The ferric uptake regulator, Fur, from a member of the Verrucomicrobiota, offers a binder a surface of mixed character. Greasy residues (V106, Y107, P108, F113, I115, V120, I121) lie among charged ones (D67, R90, E109, E116, E119), so a partner must bury oily surface without stranding a charge. Residues 116 to 123 form a strand that another strand can pair with.

Target sequence: MIHCLQVMIRNTRQREALMRVIRESSRPLTPPEIYELARVHYPKLGLRTVYRHIRDLLDSREIMGIDYPGQPVRYEVVDHRGSRPHMICRECSKVFDLPVDEPAIVYPELRDFVIEGHEVIYFGRCRACVDRARRESSRPEGDSV

The starting design was a 75-residue minibinder. Its strand 5 ran beside that target strand and paired with it backbone to backbone, while its helix and remaining strands covered the loops around D67, P108 and F113.

Starting design: QLRLVAYEHDDRGRIYLRSPNGKRYRLEAIATDPDDPRRAFLYLRGIIGGAEVLIRIELSPESIRALAEAIARRR

This is the structural model for those sequences.
């Protein structure tokens, strides 16, 4: 009994630490990133344990996965205010939340299908990448490389 | 029965679905969620307001299977 209680307390603290890492992040995180940040507080934390806690947090709907073709899966805290569009920067691959309403979508004709929901993902360039490209374009010709 | 009236191919074999408003979306992928295989998604690529987008539409697994079968049957 005491051993089982001590294991349950340790697992709860680990889960809370992972949740804090994800919640405090300014962007969605991959499991290796969650692992490295959580290890600051729990040096003996294993990567397999991180994946188990991510599964548990997904099952409890406290986090959600961001899974787009050609991108590693990332996780963020569930925002119950509704979904907001994301933008993936083509140049730096960072993901940003857009402060805009989800656009109206006229679905393709999918007769006899049950649509459970949708989300819209934009592709573009973030402010930092645009600014960097602009500086490169305006450099004196003698400085170009 | 799945009706694919808005279903087209281009000369490279890429598949497009058309909405009633005339917009075309390229079928990018049909996949299940790696974290929850009971959730299935249709991924469509297109343009909204001049910007390239990917639209992720959640469908029931039955609907995804029917769509995939209908597409395979027409090839």
């Amino acid at each position: 009994m005491i051993h089982c209680l001590q294991v349950m307390i340790r697992n709860t603290r680990q889960r809370e630490a992972l949740m804090r890492v994800i919640r405090e992040s300014s962007r969605p995180l991959t499991p290796p990133e969650i692992y490295e940040l959580a290890r600051v507080h729990y040096p003996k934390l294993g990567l397999r344990t991180v994946y188990r806690h991510i599964r548990d947090l997904l099952d409890s709907r406290e986090i959600m996965g961001i899974d787009y073709p050609g991108q590693p899966v990332r996780y963020e805290v569930v925002d119950h205010r509704g979904s907001r569009p994301h933008m993936i920067c083509r140049e730096c691959s960072k993901v940003f939340d857009l402060p805009v309403d989800e656009p109206a979508i006229v679905y393709p004709e999918l007769r006899d299908f049950v649509i459970e929901g949708h989300e819209v993902i934009y592709f573009g360039r973030c402010r930092a990448c645009v600014d960097r490209a602009r500086r490169e374009s305006s450099r004196p010709e003698g400085d170009s490389v | 029965q799945l009706r694919l009236v808005a279903y087209e191919h281009d000369d490279r074999g890429r598949i497009y679905l058309r909405s009633p408003n005339g917009k075309r979306y390229r079928l990018e992928a049909i996949a299940t969620d790696p974290d929850d295989p009971r959730r299935a998604f249709l991924y469509l690529r297109g343009i909204i307001g001049g910007a390239e987008v990917l639209i992720r539409i959640e469908l029931s697994p039955e609907s995804i299977r029917a769509l995939a079968e209908a597409i395979a049957r027409r090839r």

Structures and rankings alike came from computation, each ranking being a prediction from a modelled interface, not a measurement. Each step was compared with the baseline, the best design so far.

### Step 1: R3A and I57K

The mutations R3A, in a loop, and I57K, in strand 5, were made together, and the design ranked far lower; the baseline stood. R3 had only grazed the target's E109 and R111, whereas I57 had packed against Y107 and I115. The model settled on no clear placement for either new residue. A likely reason is that lysine's charge suited that greasy pocket poorly.

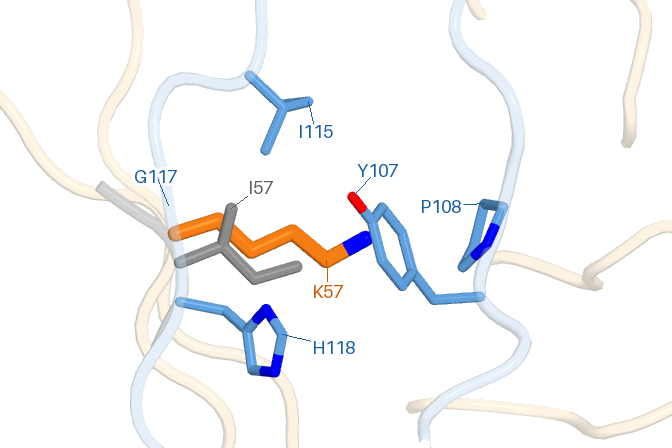
I57K on the binder, with target residues Y107, P108 and I115 among those drawn; the old side chain is gray, the new one orange and the target blue. In every panel, a dashed line is a polar contact in that particular model; only those that persist from model to model count as bonds in the text.

### Step 2: I48V and I57L

With I48V in strand 4 and I57L in strand 5, the design ranked lower, and the baseline was kept. V48 still met the target's P103 and added I105. L57 held Y107 but exchanged I115 for H118, and L42 lost its contact with L110. Since leucine is as greasy as isoleucine, shape may have mattered more than polarity at 57, though the pair was not separated.

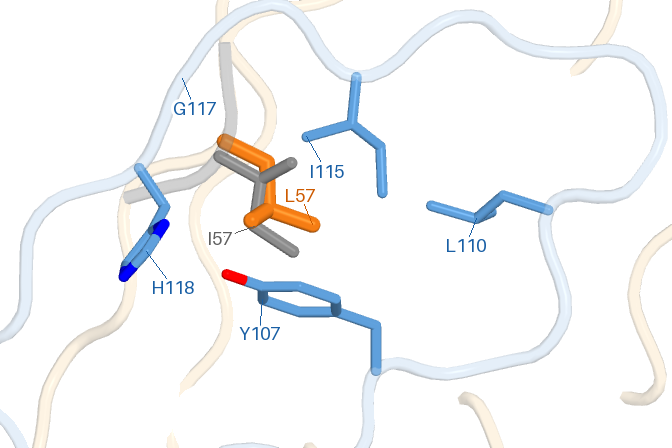
I57L on the binder, beside target residues Y107, I115 and H118.

### Step 3: E28K, I48A and L54M

E28K, I48A and L54M together gave a design that ranked lower, leaving the baseline unchanged. Previously E28 had rested on the target's P69 and I48 on P103, while L54 had paired with the backbone of I121 and packed on I121 and F123. The new contacts could not be read reliably. Alanine's smaller side chain may have cost greasy surface at 48, but no mutation was isolated.

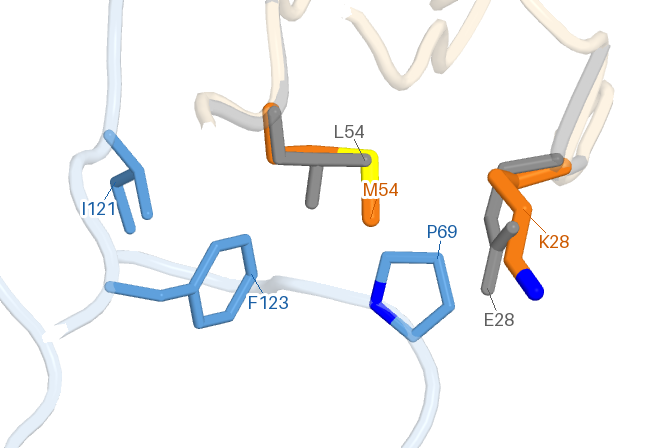
L54M and E28K on the binder, with target residues P69, I121 and F123.

### Step 4: P20G, E52I and E58D

P20G, E52I and E58D were combined, and the result ranked lower than the baseline, which stayed. G20 lost P20's contact with the target's V106. I52 kept its backbone pairing with F123 but lost E52's salt bridge with R90. D58 still paired with E116 and G117. Away from the mutations, D35 also let go of L58 and Y75. An uncharged isoleucine could not answer R90, which may explain part of the drop.

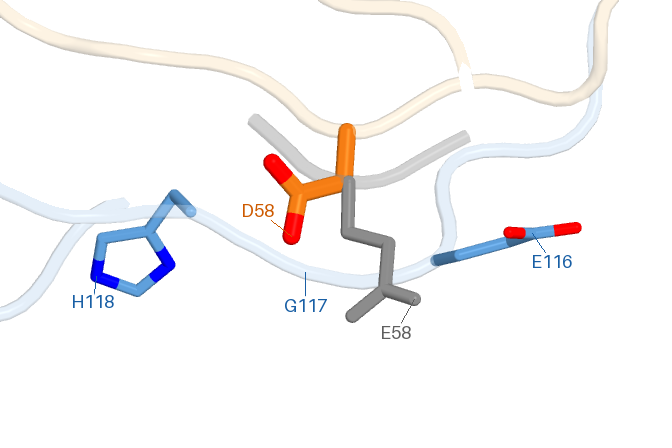
E58D on the binder, near target residues E116, G117 and H118.

### Step 5: L2H, R3L and Y43E

L2H, R3L and Y43E left the ranking about level, and none was carried forward. H2 lost L2's contact with the target's F113, but the neighboring L3 took it up. E43 gave up the side-chain hydrogen bond that Y43 had made to the backbone of D67 and kept only a slight touch on P69. The greasy contact handed from 2 to 3 may have offset losses elsewhere.

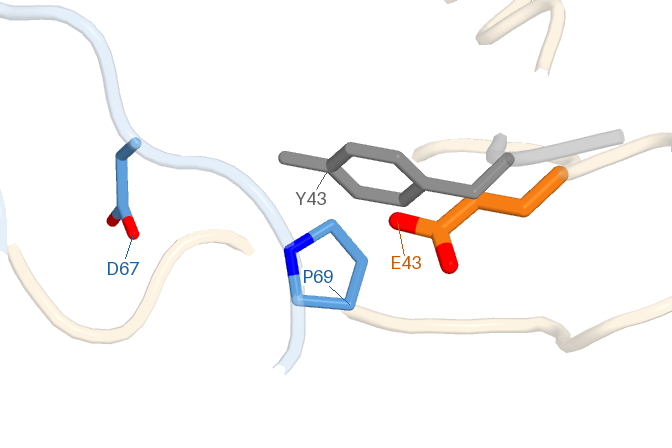
Y43E on the binder, with target residues D67 and P69.

### Step 6: L44K and L67V

L44K in strand 4 and L67V in the helix also ranked level with the baseline, and neither was kept. K44 exchanged L44's packing on the target's P108 for a salt bridge with E109, while V67 stayed on F113. Nearby, L17 lost P108, and S19 and P20 lost V106. The new pairing of opposite charges may have paid for the lost greasy contact.

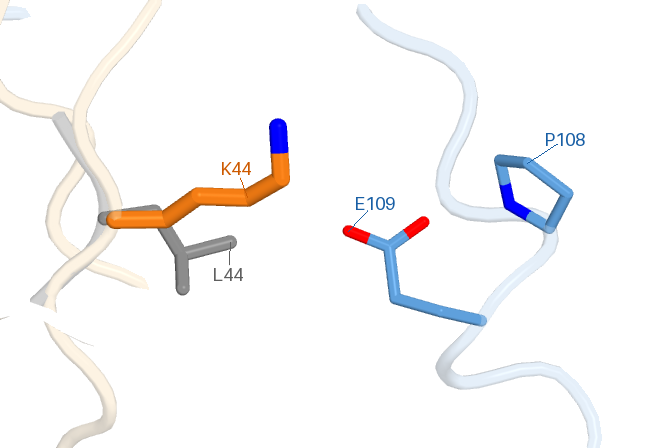
L44K on the binder, with target residues P108 and E109.

### Step 7: Y43I and R56H

The pair Y43I and R56H ranked lower, so the baseline remained. I43 had no lasting contact, losing both the hydrogen bond to D67 and the packing on P69 of the target. H56 kept its backbone pairing with E119 but lost R56's salt bridge to it, leaning on I121 instead. Histidine, usually uncharged near neutral pH, was probably a weaker partner for E119.

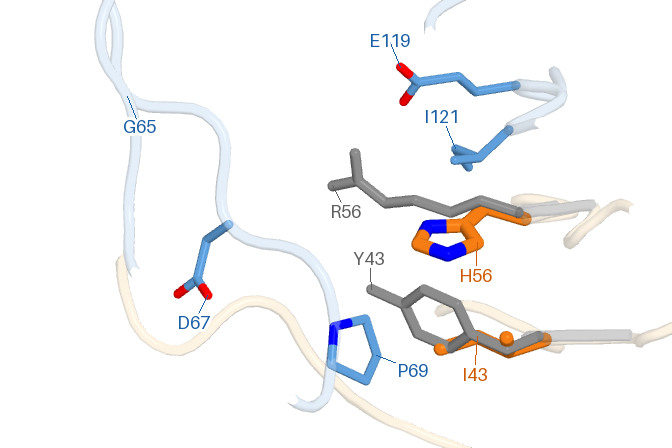
R56H and Y43I on the binder, with target residues D67, P69, E119 and I121.

### Step 8: L2R and S63D

L2R in a loop and S63D in the helix ranked higher, and both were carried into a new baseline. R2 had no steady contact where L2 had touched the target's F113. D63 kept S63's packing on F113, and its side chain added a hydrogen bond to the backbone of V114. That added polar bond is a plausible source of the gain, although R2's share was never tested alone.

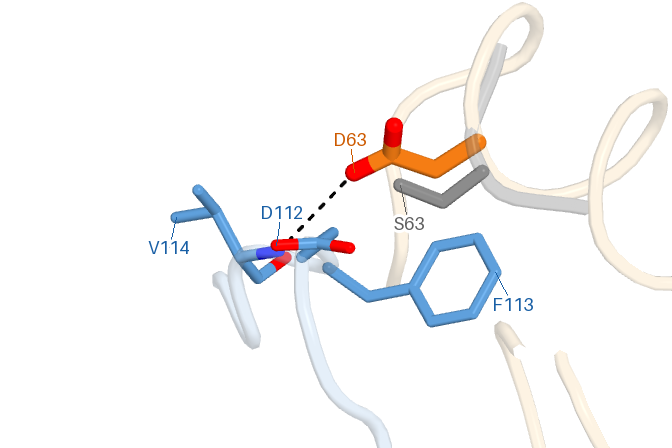
S63D on the binder, with target residues D112, F113 and V114.

### Step 9: L17Y, D35M and I48W

L17Y, D35M and I48W together ranked far lower; the baseline stood. Y17 moved from the target's P108 to L110 and F113, M35 lost both the packing on L58 and the hydrogen bond to Y75, and W48 left P103 for I105 and Y107. The whole binder shifted, and R18 lost its backbone pairing with E109. The bulk of tryptophan may have contributed to the shift.

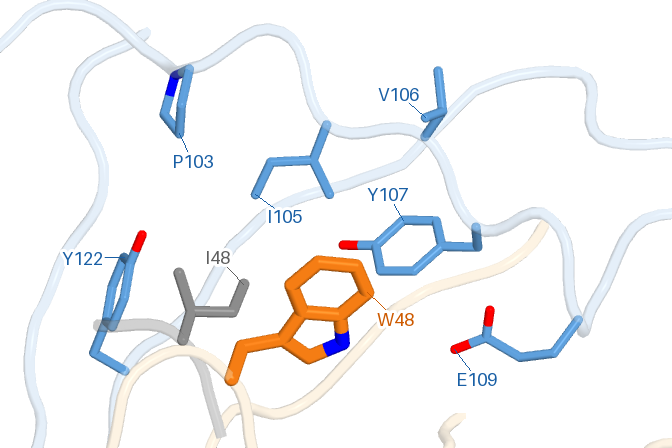
I48W on the binder, with target residues P103, I105 and Y107 among those drawn.

### Step 10: L59H and L67Y

L59H and L67Y produced a design that ranked far lower, and the baseline was retained. On paper H59 did more than L59: it kept the target's I115, added L110 and F113, and bonded through its side chain to the backbone of V114. Y67 stayed on F113, while R18 lost its backbone pairing with E109. These contacts do not explain so large a fall; a polar ring in a greasy spot may have carried a cost.

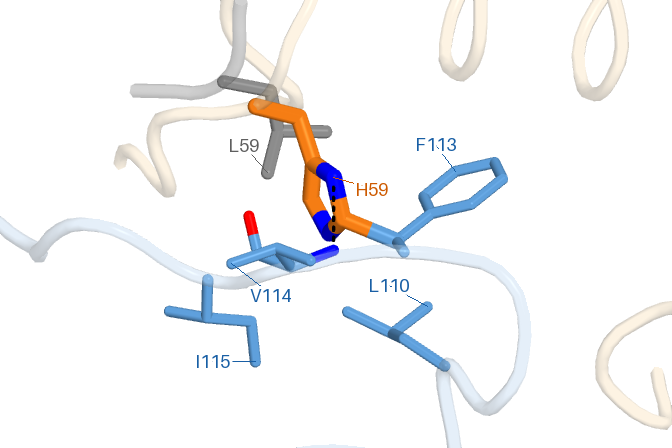
L59H on the binder, with target residues L110, F113, V114 and I115.

### Step 11: Y25V and E52W

Y25V in strand 3 and E52W in strand 5 ranked lower than the baseline, which did not change. V25 still packed on the target's P108. W52 retained the backbone pairing with F123 but lost E52's salt bridge with R90 and its packing on F123. S19 and N21 also came away from V106. As with isoleucine at 52, the missing negative charge is a reasonable partial explanation.

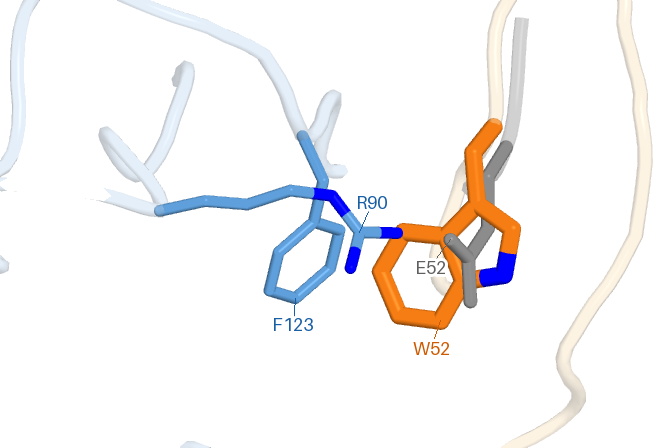
E52W on the binder, with target residues R90 and F123.

### Step 12: I57F and L67E

After I57F and L67E the design ranked lower, and the baseline was kept. F57 held the target's Y107 and gained I105, P108 and H118, but lost I115. E67 remained against F113, while Y25 lost P108. More contacts at 57 thus brought no better ranking. Glutamate's charge beside greasy F113 may have hurt, though F57 could equally have been responsible.

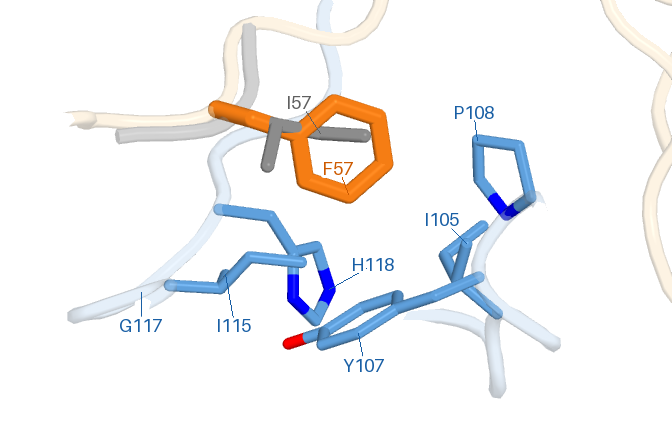
I57F on the binder, with target residues Y107, P108, I115 and H118 among those drawn.

### Step 13: R3I, P20F and D63N

R3I, P20F and D63N ranked lower as a set, and the baseline stayed in place. I3 gained packing on the target's F113, and N63 preserved both of D63's contacts, with F113 and the backbone of V114. F20 lay against E109, and N21 lost V106. A greasy phenylalanine beside a charged glutamate was perhaps a poor match.

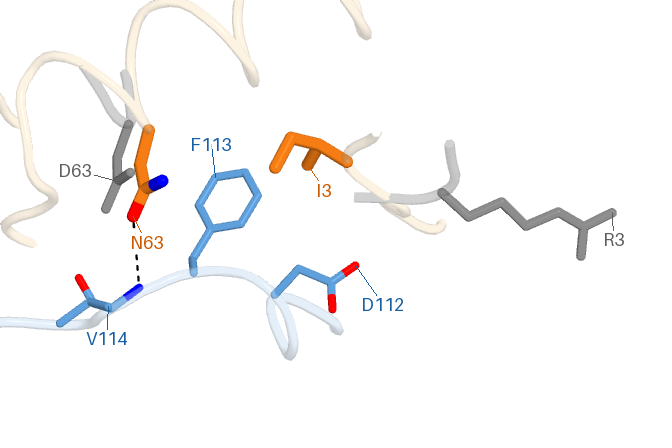
D63N and R3I on the binder, with target residues D112, F113 and V114.

### Step 14: S19A, A31R and D35N

S19A, A31R and D35N ranked higher together, and all three entered the new baseline. A19 kept S19's packing on the target's V106. R31, where alanine had reached nothing, formed a salt bridge with D67 and packed on P69. N35 kept D35's contact with L58 and hydrogen bond to Y75, and also packed on Y75. The new charge pair with D67 probably helped, but the three were not tested apart.

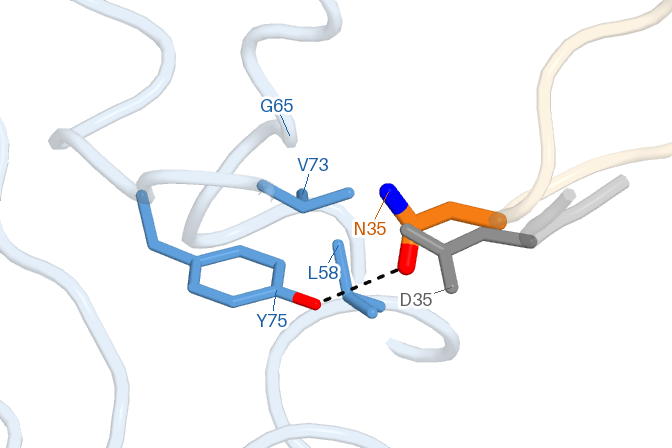
D35N on the binder, with target residues L58, V73 and Y75 among those drawn.

### Step 15: P34R and I55V

P34R in a loop and I55V in strand 5 ranked higher again, and both joined the baseline. P34 had only packed on the target's D67. R34 added a salt bridge and a backbone hydrogen bond to D67, a side-chain hydrogen bond to the backbone of Q71, and packing on V73. V55 merely grazed I105 and E119. Arginine's positive charge near D67 is the likelier contributor, though V55 was not ruled out.

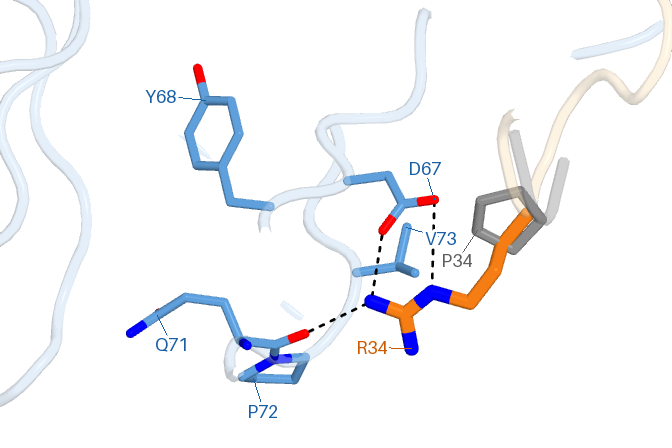
P34R on the binder, with target residues D67, Q71 and V73 among those drawn.

### Step 16: Y25F and E58S

Y25F and E58S ranked far lower, so the baseline was unchanged. F25 kept the target's P108 but lost Y25's side-chain hydrogen bond to the backbone of V106. S58 retained the backbone pairing with E116 and G117 and removed a negative charge from beside E116. R34 lost its backbone bond to D67 and its bond to Q71. Phenylalanine's missing hydroxyl may account for some of the fall, but not clearly for its size.

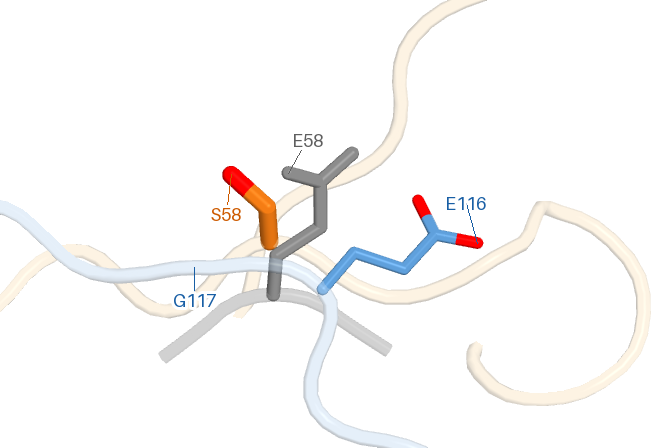
E58S on the binder, with target residues E116 and G117.

### Step 17: A6N and L59M

A6N and L59M ranked about level with the baseline and were not adopted. N6, like A6, only brushed the target's E109. M59 moved from I115 to L110 and F113, and R3 gained a side-chain hydrogen bond to the backbone of D112. Methionine is also greasy, which may be why the exchange cost little.

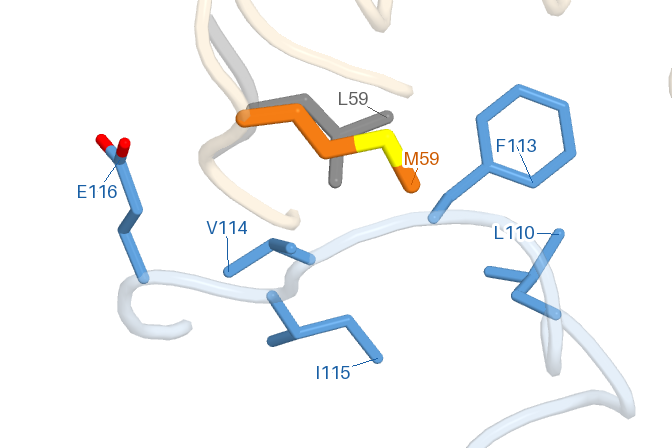
L59M on the binder, with target residues L110, F113 and I115 among those drawn.

### Step 18: Y25F and N35M

Y25F, now paired with N35M, ranked lower, and the baseline held. F25 again lost the hydrogen bond to the target's V106. M35 kept packing on Y75 and gained V73, but lost L58 and the hydrogen bond to Y75. Neither new side chain could form the hydrogen bond it replaced, a plausible reason for the decline.

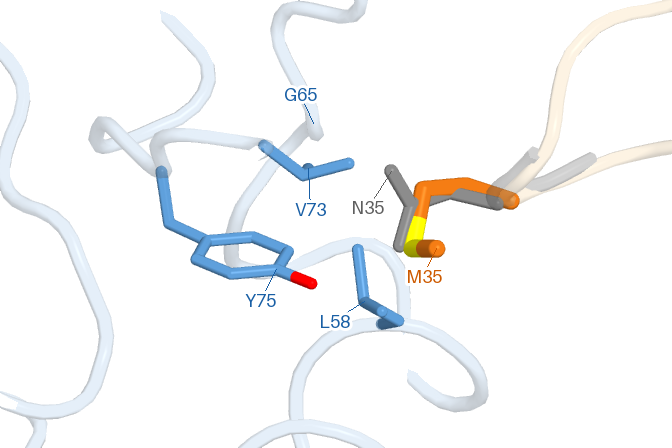
N35M on the binder, with target residues L58, V73 and Y75 among those drawn.

### The final design

The best design was the baseline set at step 15. It carried L2R, S19A, A31R, P34R, D35N, I55V and S63D, and was predicted to rank far higher than the start.

Final design: QRRLVAYEHDDRGRIYLRAPNGKRYRLEAIRTDRNDPRRAFLYLRGIIGGAEVLVRIELSPEDIRALAEAIARRR

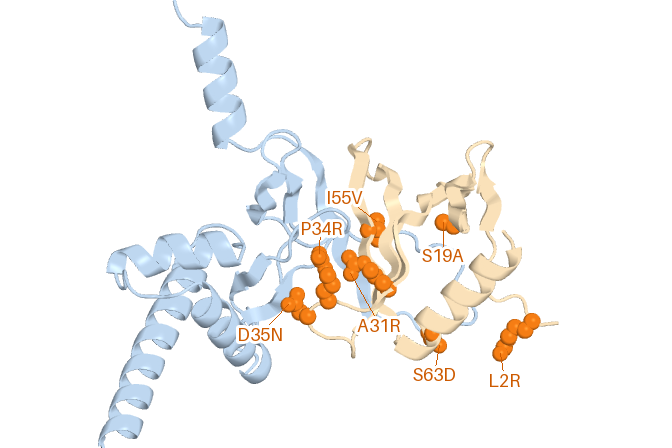
The whole final complex, with the target pale blue, the binder pale orange and the side chains that differ from the start shown as orange spheres.

### What this target wants from a binder

The predictions favored a strand paired with target residues 116 to 123, bearing side chains matched to their neighbors. At 57, facing Y107 and I115, isoleucine outranked lysine, leucine and phenylalanine, though never in isolation. Position 59 tolerated methionine but not, it seemed, histidine. At 48, valine, alanine and tryptophan all accompanied declines, which favored keeping isoleucine.

Charge needed its opposite. Glutamate at 52 answered R90, and both uncharged replacements came with lower rankings; arginine at 56 answered E119. Arginines at 31 and 34 met D67 in the steps that ranked higher.

Polar groups mattered where they could bond: tyrosine at 25 to the backbone of V106, asparagine or aspartate at 35 to Y75, and aspartate at 63 to the backbone of V114. Asparagine at 63 kept that bond in a set that ranked lower, so its own effect stayed open.

The predictions advised against charge in the greasy pocket around Y107 and I115, against losing the partners of R90 and E119, and against judging a mutation by its number of contacts. Because every step combined mutations, these remain leanings to test one at a time.